Interface replacements in a nanobody designed against a RelE/StbE family toxin

The starting design was a 118-residue nanobody (VHH), modelled across the strands and adjoining loops of a bacterial type II toxin-antitoxin mRNA interferase of the RelE/StbE family. All structures and binding outcomes were computed, and none was tested experimentally.

Target sequence: MTPYRLKIHKHVKKFLLSLSPEWRNRFYDKLEILRQNPRDSKQLDIKPMQGAGDAIYRLRIGQYRLIYQVVDQELVIFLMTAGSRGDVYK

Starting design: EVQLVESGGGLVQAGGSLRLSCAASGFTISNSIMGWYRQAPGKQRVVVASIEPEDFINYPDSVKGRFTISRDNAKNTVYLQMNSLKPEDTAVYYCAKISRSDSDKVHWGQGTQVTVSS

Backbone model:
């Protein structure tokens, strides 16, 4: 099993730096699981985005969520955006 | 209602260029994650570009350096500039709006055909 490479968008990097060390470590733990299996719904609170097939997902970690894209042909996961559950792009 | 209308597709020889447009209505693109996807016959629809509200832009390695996503907020329009086109870029290209709200939904346009001949 070949782990996926994470490509972390600048917005997500800023978001992670804004977290407490405890929350940041919790995110890193979840991201390692994600990298090993980006569709691991048994270990991760993930849901496919409606209308997006099996390529775009939402990962929930406590009060936070992360939108990511899986590119299977390149074994890459793009971590696109993250924030609190009340933070929306309408 | 959210609508996305793609245009600019066509037939082009390998090495050529095309510029796709996605006219959006029913929402403001500056507040949304927008993307371009492509789907060849019998294949999975896959991302080729995305742009976030603060102009964070991402490409898969297969098109990086050749494709450029941009937007014009005043016209509520997203663009995909495709250069150095290859036959393997042949596909229907779709504009997408990606929601980070509780709806967790992707909206698609109808698509525009791009055909790259050798």

In CDR2, binder Glu52 and Asn58 hydrogen-bonded to target His9. In CDR3, binder Arg100 lay against target Ile67 and Thr81, Asp104 formed salt bridges with target Arg58 and Arg65, and Val106 paired backbones with target Gln50. Framework Tyr37 met target Ile56 and Gln69. Each mutant was made from, and compared with, the best design so far, called the template.

1. K105R+V106I was a predicted loser for binding the target. In CDR3, Lys105 had rested against target Gln50, which arginine only grazed. Isoleucine at binder position 106 kept target Met49 and Ala52 and reached Ile56, but lost the backbone hydrogen bond to Gln50. The extra nonpolar contact may not have repaid the looser hold on that loop.

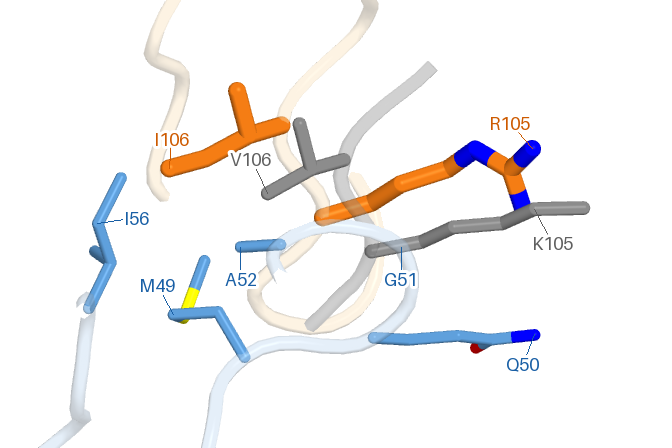
K105R+V106I near target Met49, Gln50 and Ile56, with old side chains gray, new ones orange and target residues blue. These views use one predicted model apiece and draw its polar contacts as dashes; the text counts only contacts that most of the models share.

2. With E52F+N58F in place, the binder was predicted to bind better. Both CDR2 positions gave up hydrogen bonds to target histidines. Phe52 instead packed against target His9, Phe78 and Met80, and Phe58 against target Val71 and Phe78. The pose shifted, and binder Ser50 and Glu54 gained hydrogen bonds to target Gln69 and His9, respectively. Aromatic rings probably suited this largely hydrophobic strand surface better than polar groups, although neither replacement was tested alone. This mutant became the template.

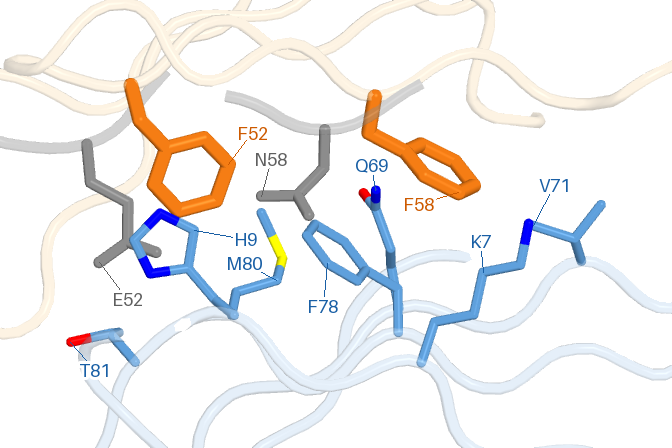
E52F+N58F near target His9, Val71, Phe78 and Met80.

3. D104F+K105A was expected to weaken the complex. Binder Asp104 had formed a salt bridge with target Arg65, whereas phenylalanine simply lay against Arg65 and Ile67. Binder position 105 made little contact before or after, so the lost charge pair was the likelier cost.

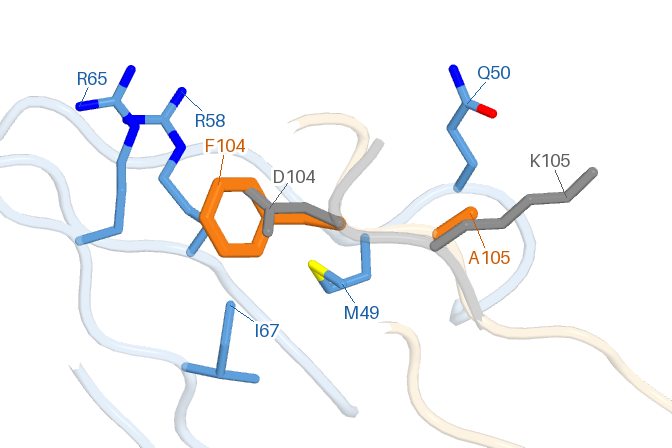
D104F+K105A near target Met49, Arg65 and Ile67.

4. E54N+K105F came out a loser in predicted binding. Binder Glu54 had hydrogen-bonded to target His9 and leaned on Lys10, but asparagine scarcely reached His9. An acid may suit this lysine- and histidine-bearing edge. Binder Phe105 only brushed target Met49 and offered little in return.

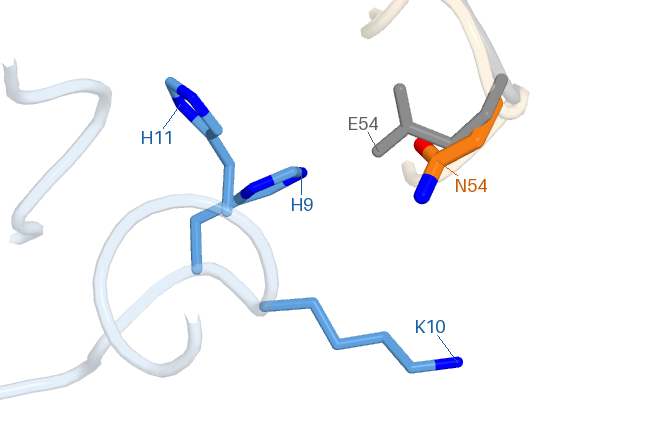
E54N near target His9, Lys10 and His11.

5. With F52M+S99D, modelled binding was worse. Methionine kept the contact with target His9 but lost those that Phe52 had made with target Phe78 and Met80, suggesting that a broad ring spanned this patch better. In CDR3, Asp99 remained as marginal as serine, while putting a charge near nonpolar target Met49 and Ile67.

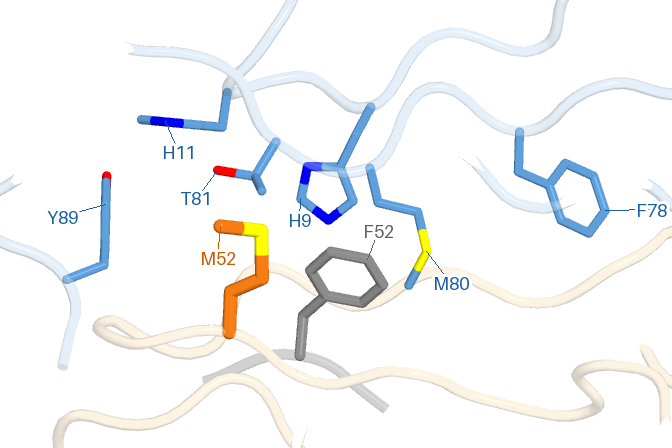
F52M near target His9, Phe78 and Met80.

6. F58Y+D102L was predicted to give a weaker complex. Tyr58 retained target Phe78 but exchanged Val71 for Lys7, perhaps because its hydroxyl favored more polar surroundings. Binder Ser50 also lost its bond to target Gln69. In CDR3, where Asp102 had no stable partner in the template, leucine gained contacts with target Arg65 and Arg85, apparently without compensating.

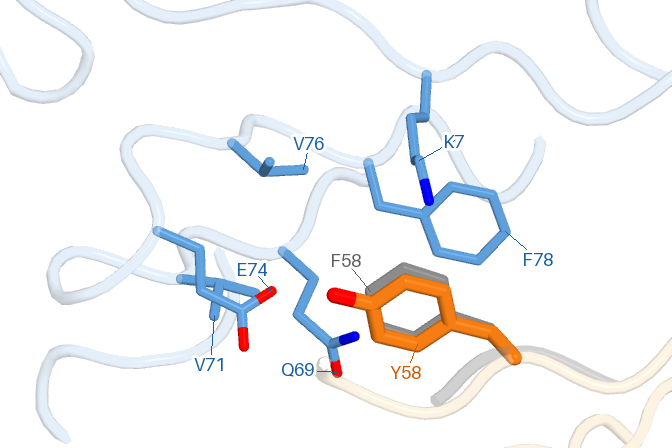
F58Y near target Lys7, Val71 and Phe78.

7. F56P+S101N ranked as a loser for computed binding. In CDR2, Phe56 had covered target His9 and Phe78. Proline made only glancing contact, and nearby binder Glu54 let go of target His9 and Lys10. Removing the aromatic ring and constraining the backbone may both have unsettled the loop. Binder Asn101, replacing an unengaged serine, merely skimmed target Val88 and Tyr89.

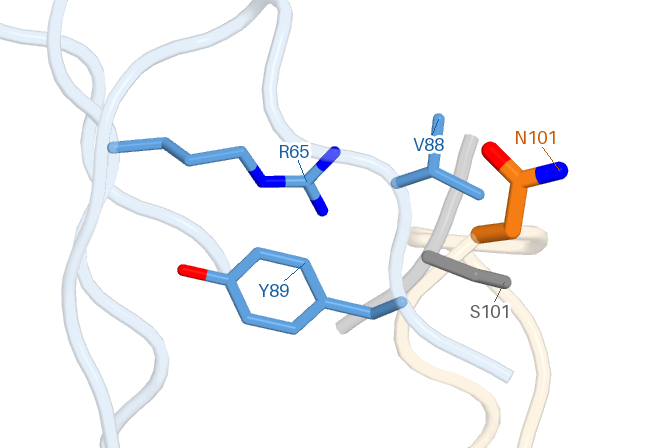
S101N near target Arg65, Val88 and Tyr89.

8. Carrying F58N+R100L, the binder was expected to bind worse. The restored Asn58 hydrogen-bonded to target Lys7 and kept Phe78, but lost Val71. Leu100 retained target Ile67 and Thr81 and added Val88 and Tyr89, including a backbone hydrogen bond to the latter. The loss of the CDR2 ring plausibly outweighed these CDR3 gains.

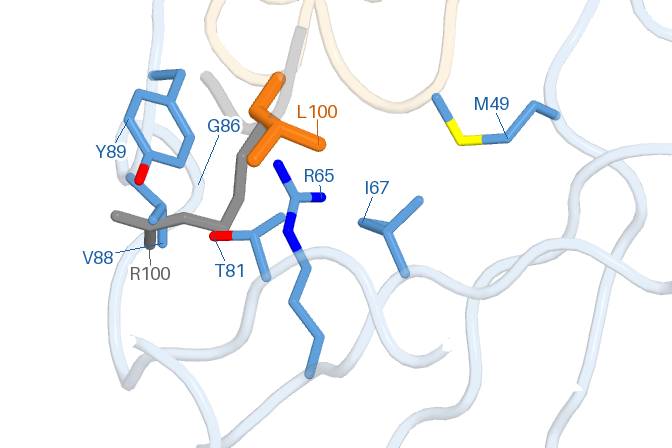
R100L near target Ile67, Thr81, Val88 and Tyr89.

9. F56L+R100I weakened the modelled complex. Leu56 held target His9 but not Phe78, and in the shifted pose binder Phe52 also left Phe78. Ile100 gained target Tyr89 and a backbone hydrogen bond to Arg65. Again, new CDR3 contacts seemed insufficient to offset poorer coverage by CDR2.

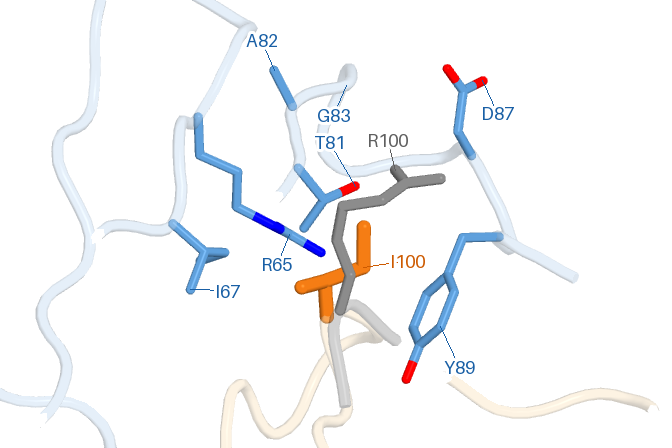
R100I near target Arg65, Ile67, Thr81 and Tyr89.

10. F58D+V106I was a predicted loser by a wide margin. Asp58 abandoned target Val71 and Phe78 for His9, consistent with the cost of placing a charge on a hydrophobic patch. Ile106 kept the backbone bond to target Gln50 but lost Met49. The pose moved, and framework Tyr37 no longer hydrogen-bonded to target Gln69.

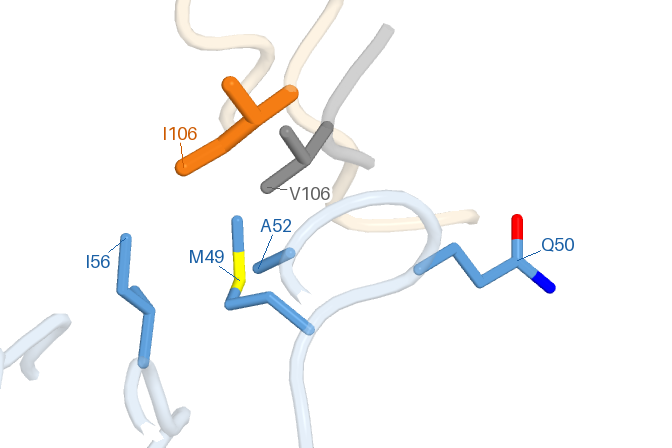
V106I near target Met49, Gln50 and Ile56.

11. With R100Y+V106I in place, predicted binding was poorer. Arg100 had contacted target Ile67, Thr81 and Ala82, of which tyrosine kept only Thr81, suggesting that its bulky ring fitted badly. Ile106 preserved valine's packing but lacked its backbone bond to target Gln50. Either loss could have contributed.

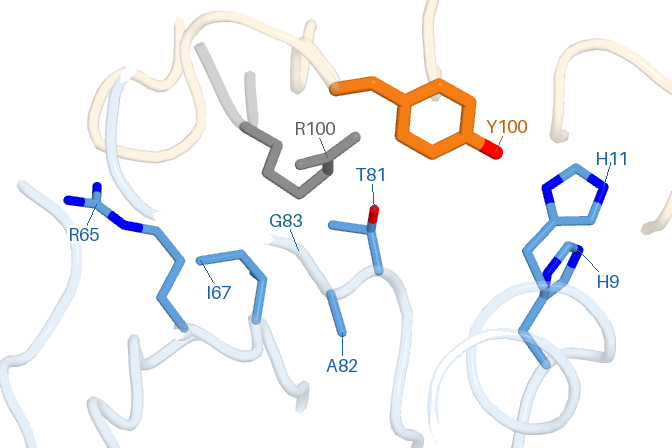
R100Y near target Ile67, Thr81 and Ala82.

12. E54N+F56K was expected to weaken the complex greatly. Asn54 lost glutamate's hold on target His9 and Lys10, while Lys56 gave up target Phe78 and approached Lys10. The pair thus removed an acid and added a positive charge beside a target lysine, probably compounding lost packing with repulsion.

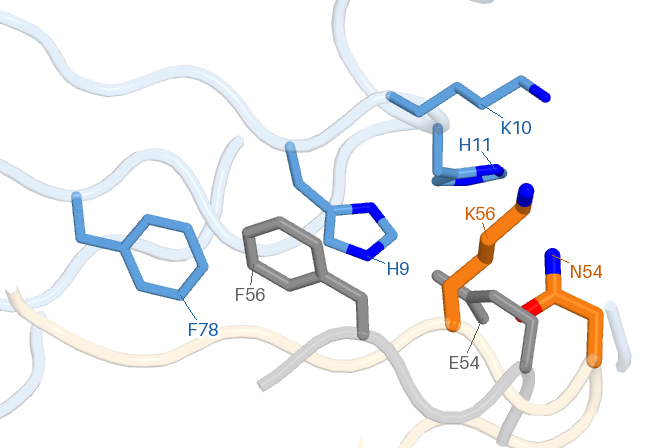
E54N+F56K near target His9, Lys10 and Phe78.

13. S50N+I98N was about neutral for predicted binding. In CDR2, asparagine preserved serine's hydrogen bond to target Gln69. In CDR3, Asn98 kept target Met80 but lost Ile56, and binder Phe58 slipped off target Val71. The contacts did not explain why these losses were tolerated. The template was retained.

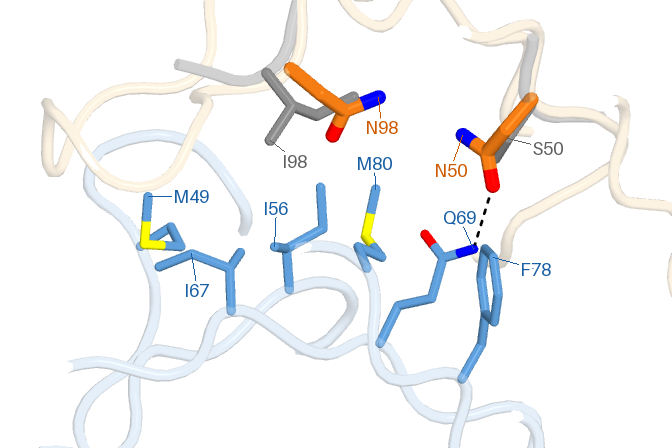
S50N+I98N near target Ile56, Gln69 and Met80.

14. With E54Y+V106Y, the binder was predicted to bind far worse. Glu54 had engaged target His9 and Lys10, and Val106 had engaged target Met49, Gln50 and Ile56. The mutant could not be placed reliably on the target, so crowding by the larger tyrosines remained only a conjecture.

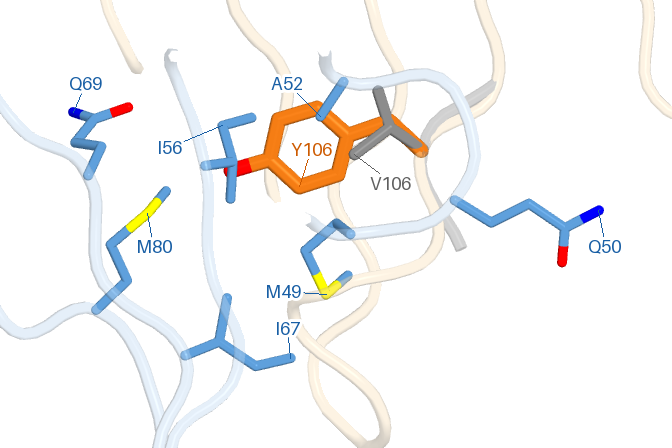
V106Y near target Met49, Gln50 and Ile56, with the mutant laid onto the template's pose.

15. R100P+S101G was expected to strengthen the complex. Pro100 kept target Ile67 and traded Thr81 and Ala82 for Val88 and Tyr89. Gly101 made a backbone hydrogen bond to target Arg65, where serine had lacked a stable contact. Binder Ile33 also reached target Tyr89, and framework Asp61 gained a salt bridge with target Lys7. Rigid proline beside flexible glycine may have shaped CDR3 to fit the target's C-terminal segment, though their contributions were not separated. This mutant became the template.

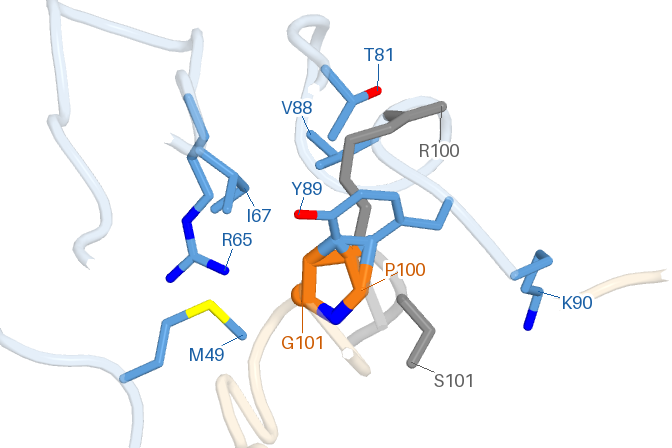
R100P+S101G near target Arg65, Ile67, Val88 and Tyr89.

16. F58I+G101E was a heavy loser in predicted binding. Ile58 still touched target Phe78, as phenylalanine had. Glu101 lost glycine's backbone bond to target Arg65 and formed no salt bridge with it, although binder Pro100 picked up a backbone bond there. Binder Tyr37, Gln44 and Ser50 each lost a contact. The loop may have needed glycine's flexibility, but the local changes did not fully explain so large a drop.

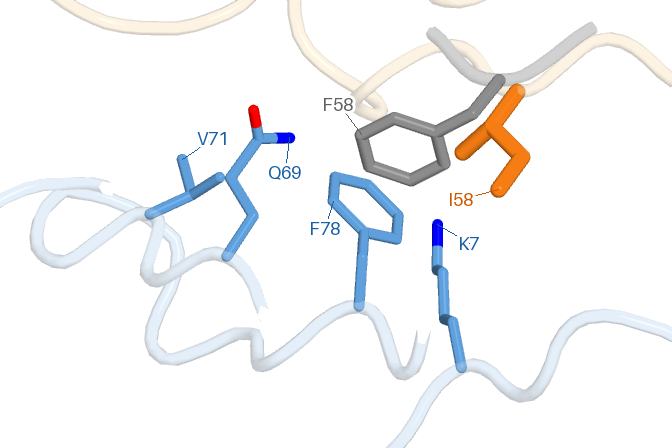
F58I near target Val71 and Phe78.

17. With F52L+D104E, computed binding was worse. Leu52, like methionine earlier, kept target His9 but lost Phe78 and Met80. The longer Glu104 retained aspartate's bonds to target Gln50 and Arg65 and added salt bridges with Lys47 and Arg58. The extra charge pairs apparently did not make up for the lost aromatic packing.

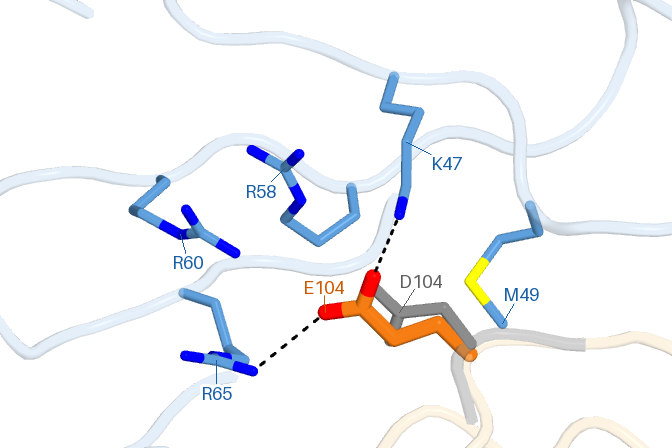
D104E near target Lys47, Arg58 and Arg65.

The best design overall was mutant 15, carrying E52F+N58F+R100P+S101G. It was predicted to bind far better than the starting design, and its interface was modelled with moderate confidence.

Final design: EVQLVESGGGLVQAGGSLRLSCAASGFTISNSIMGWYRQAPGKQRVVVASIFPEDFIFYPDSVKGRFTISRDNAKNTVYLQMNSLKPEDTAVYYCAKISPGDSDKVHWGQGTQVTVSS

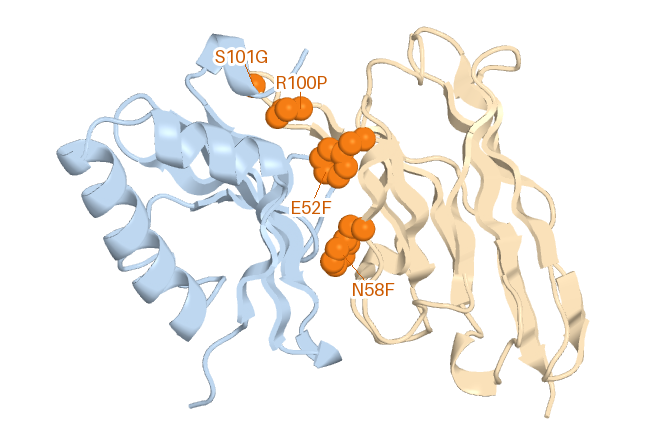
The whole final complex, with the target pale blue, the binder pale orange and side chains that differ from the start as orange spheres.

Because replacements came in pairs, preferences at single positions remained inferences. In CDR2, the predictions favored phenylalanine at binder positions 52, 56 and 58, clustered around target Phe78 and extending to His9 and Met80. They also favored glutamate at 54 beside target His9, and a small hydrogen-bonding residue at 50 facing target Gln69. In CDR3, they favored Pro100 and Gly101 against target Arg65, Ile67, Val88 and Tyr89, an acid at 104 for target Arg65, and valine at 106 pairing backbones with target Gln50. Framework Tyr37, Asp61 and Trp108 added contacts but were never varied. The predictions disfavored mutants that replaced the CDR2 phenylalanines, even with other hydrophobic residues, or that enlarged position 106. Charges at 56 or 58 accompanied some of the largest predicted losses, and extra CDR3 contacts never rescued a mutant that had given up a CDR2 ring.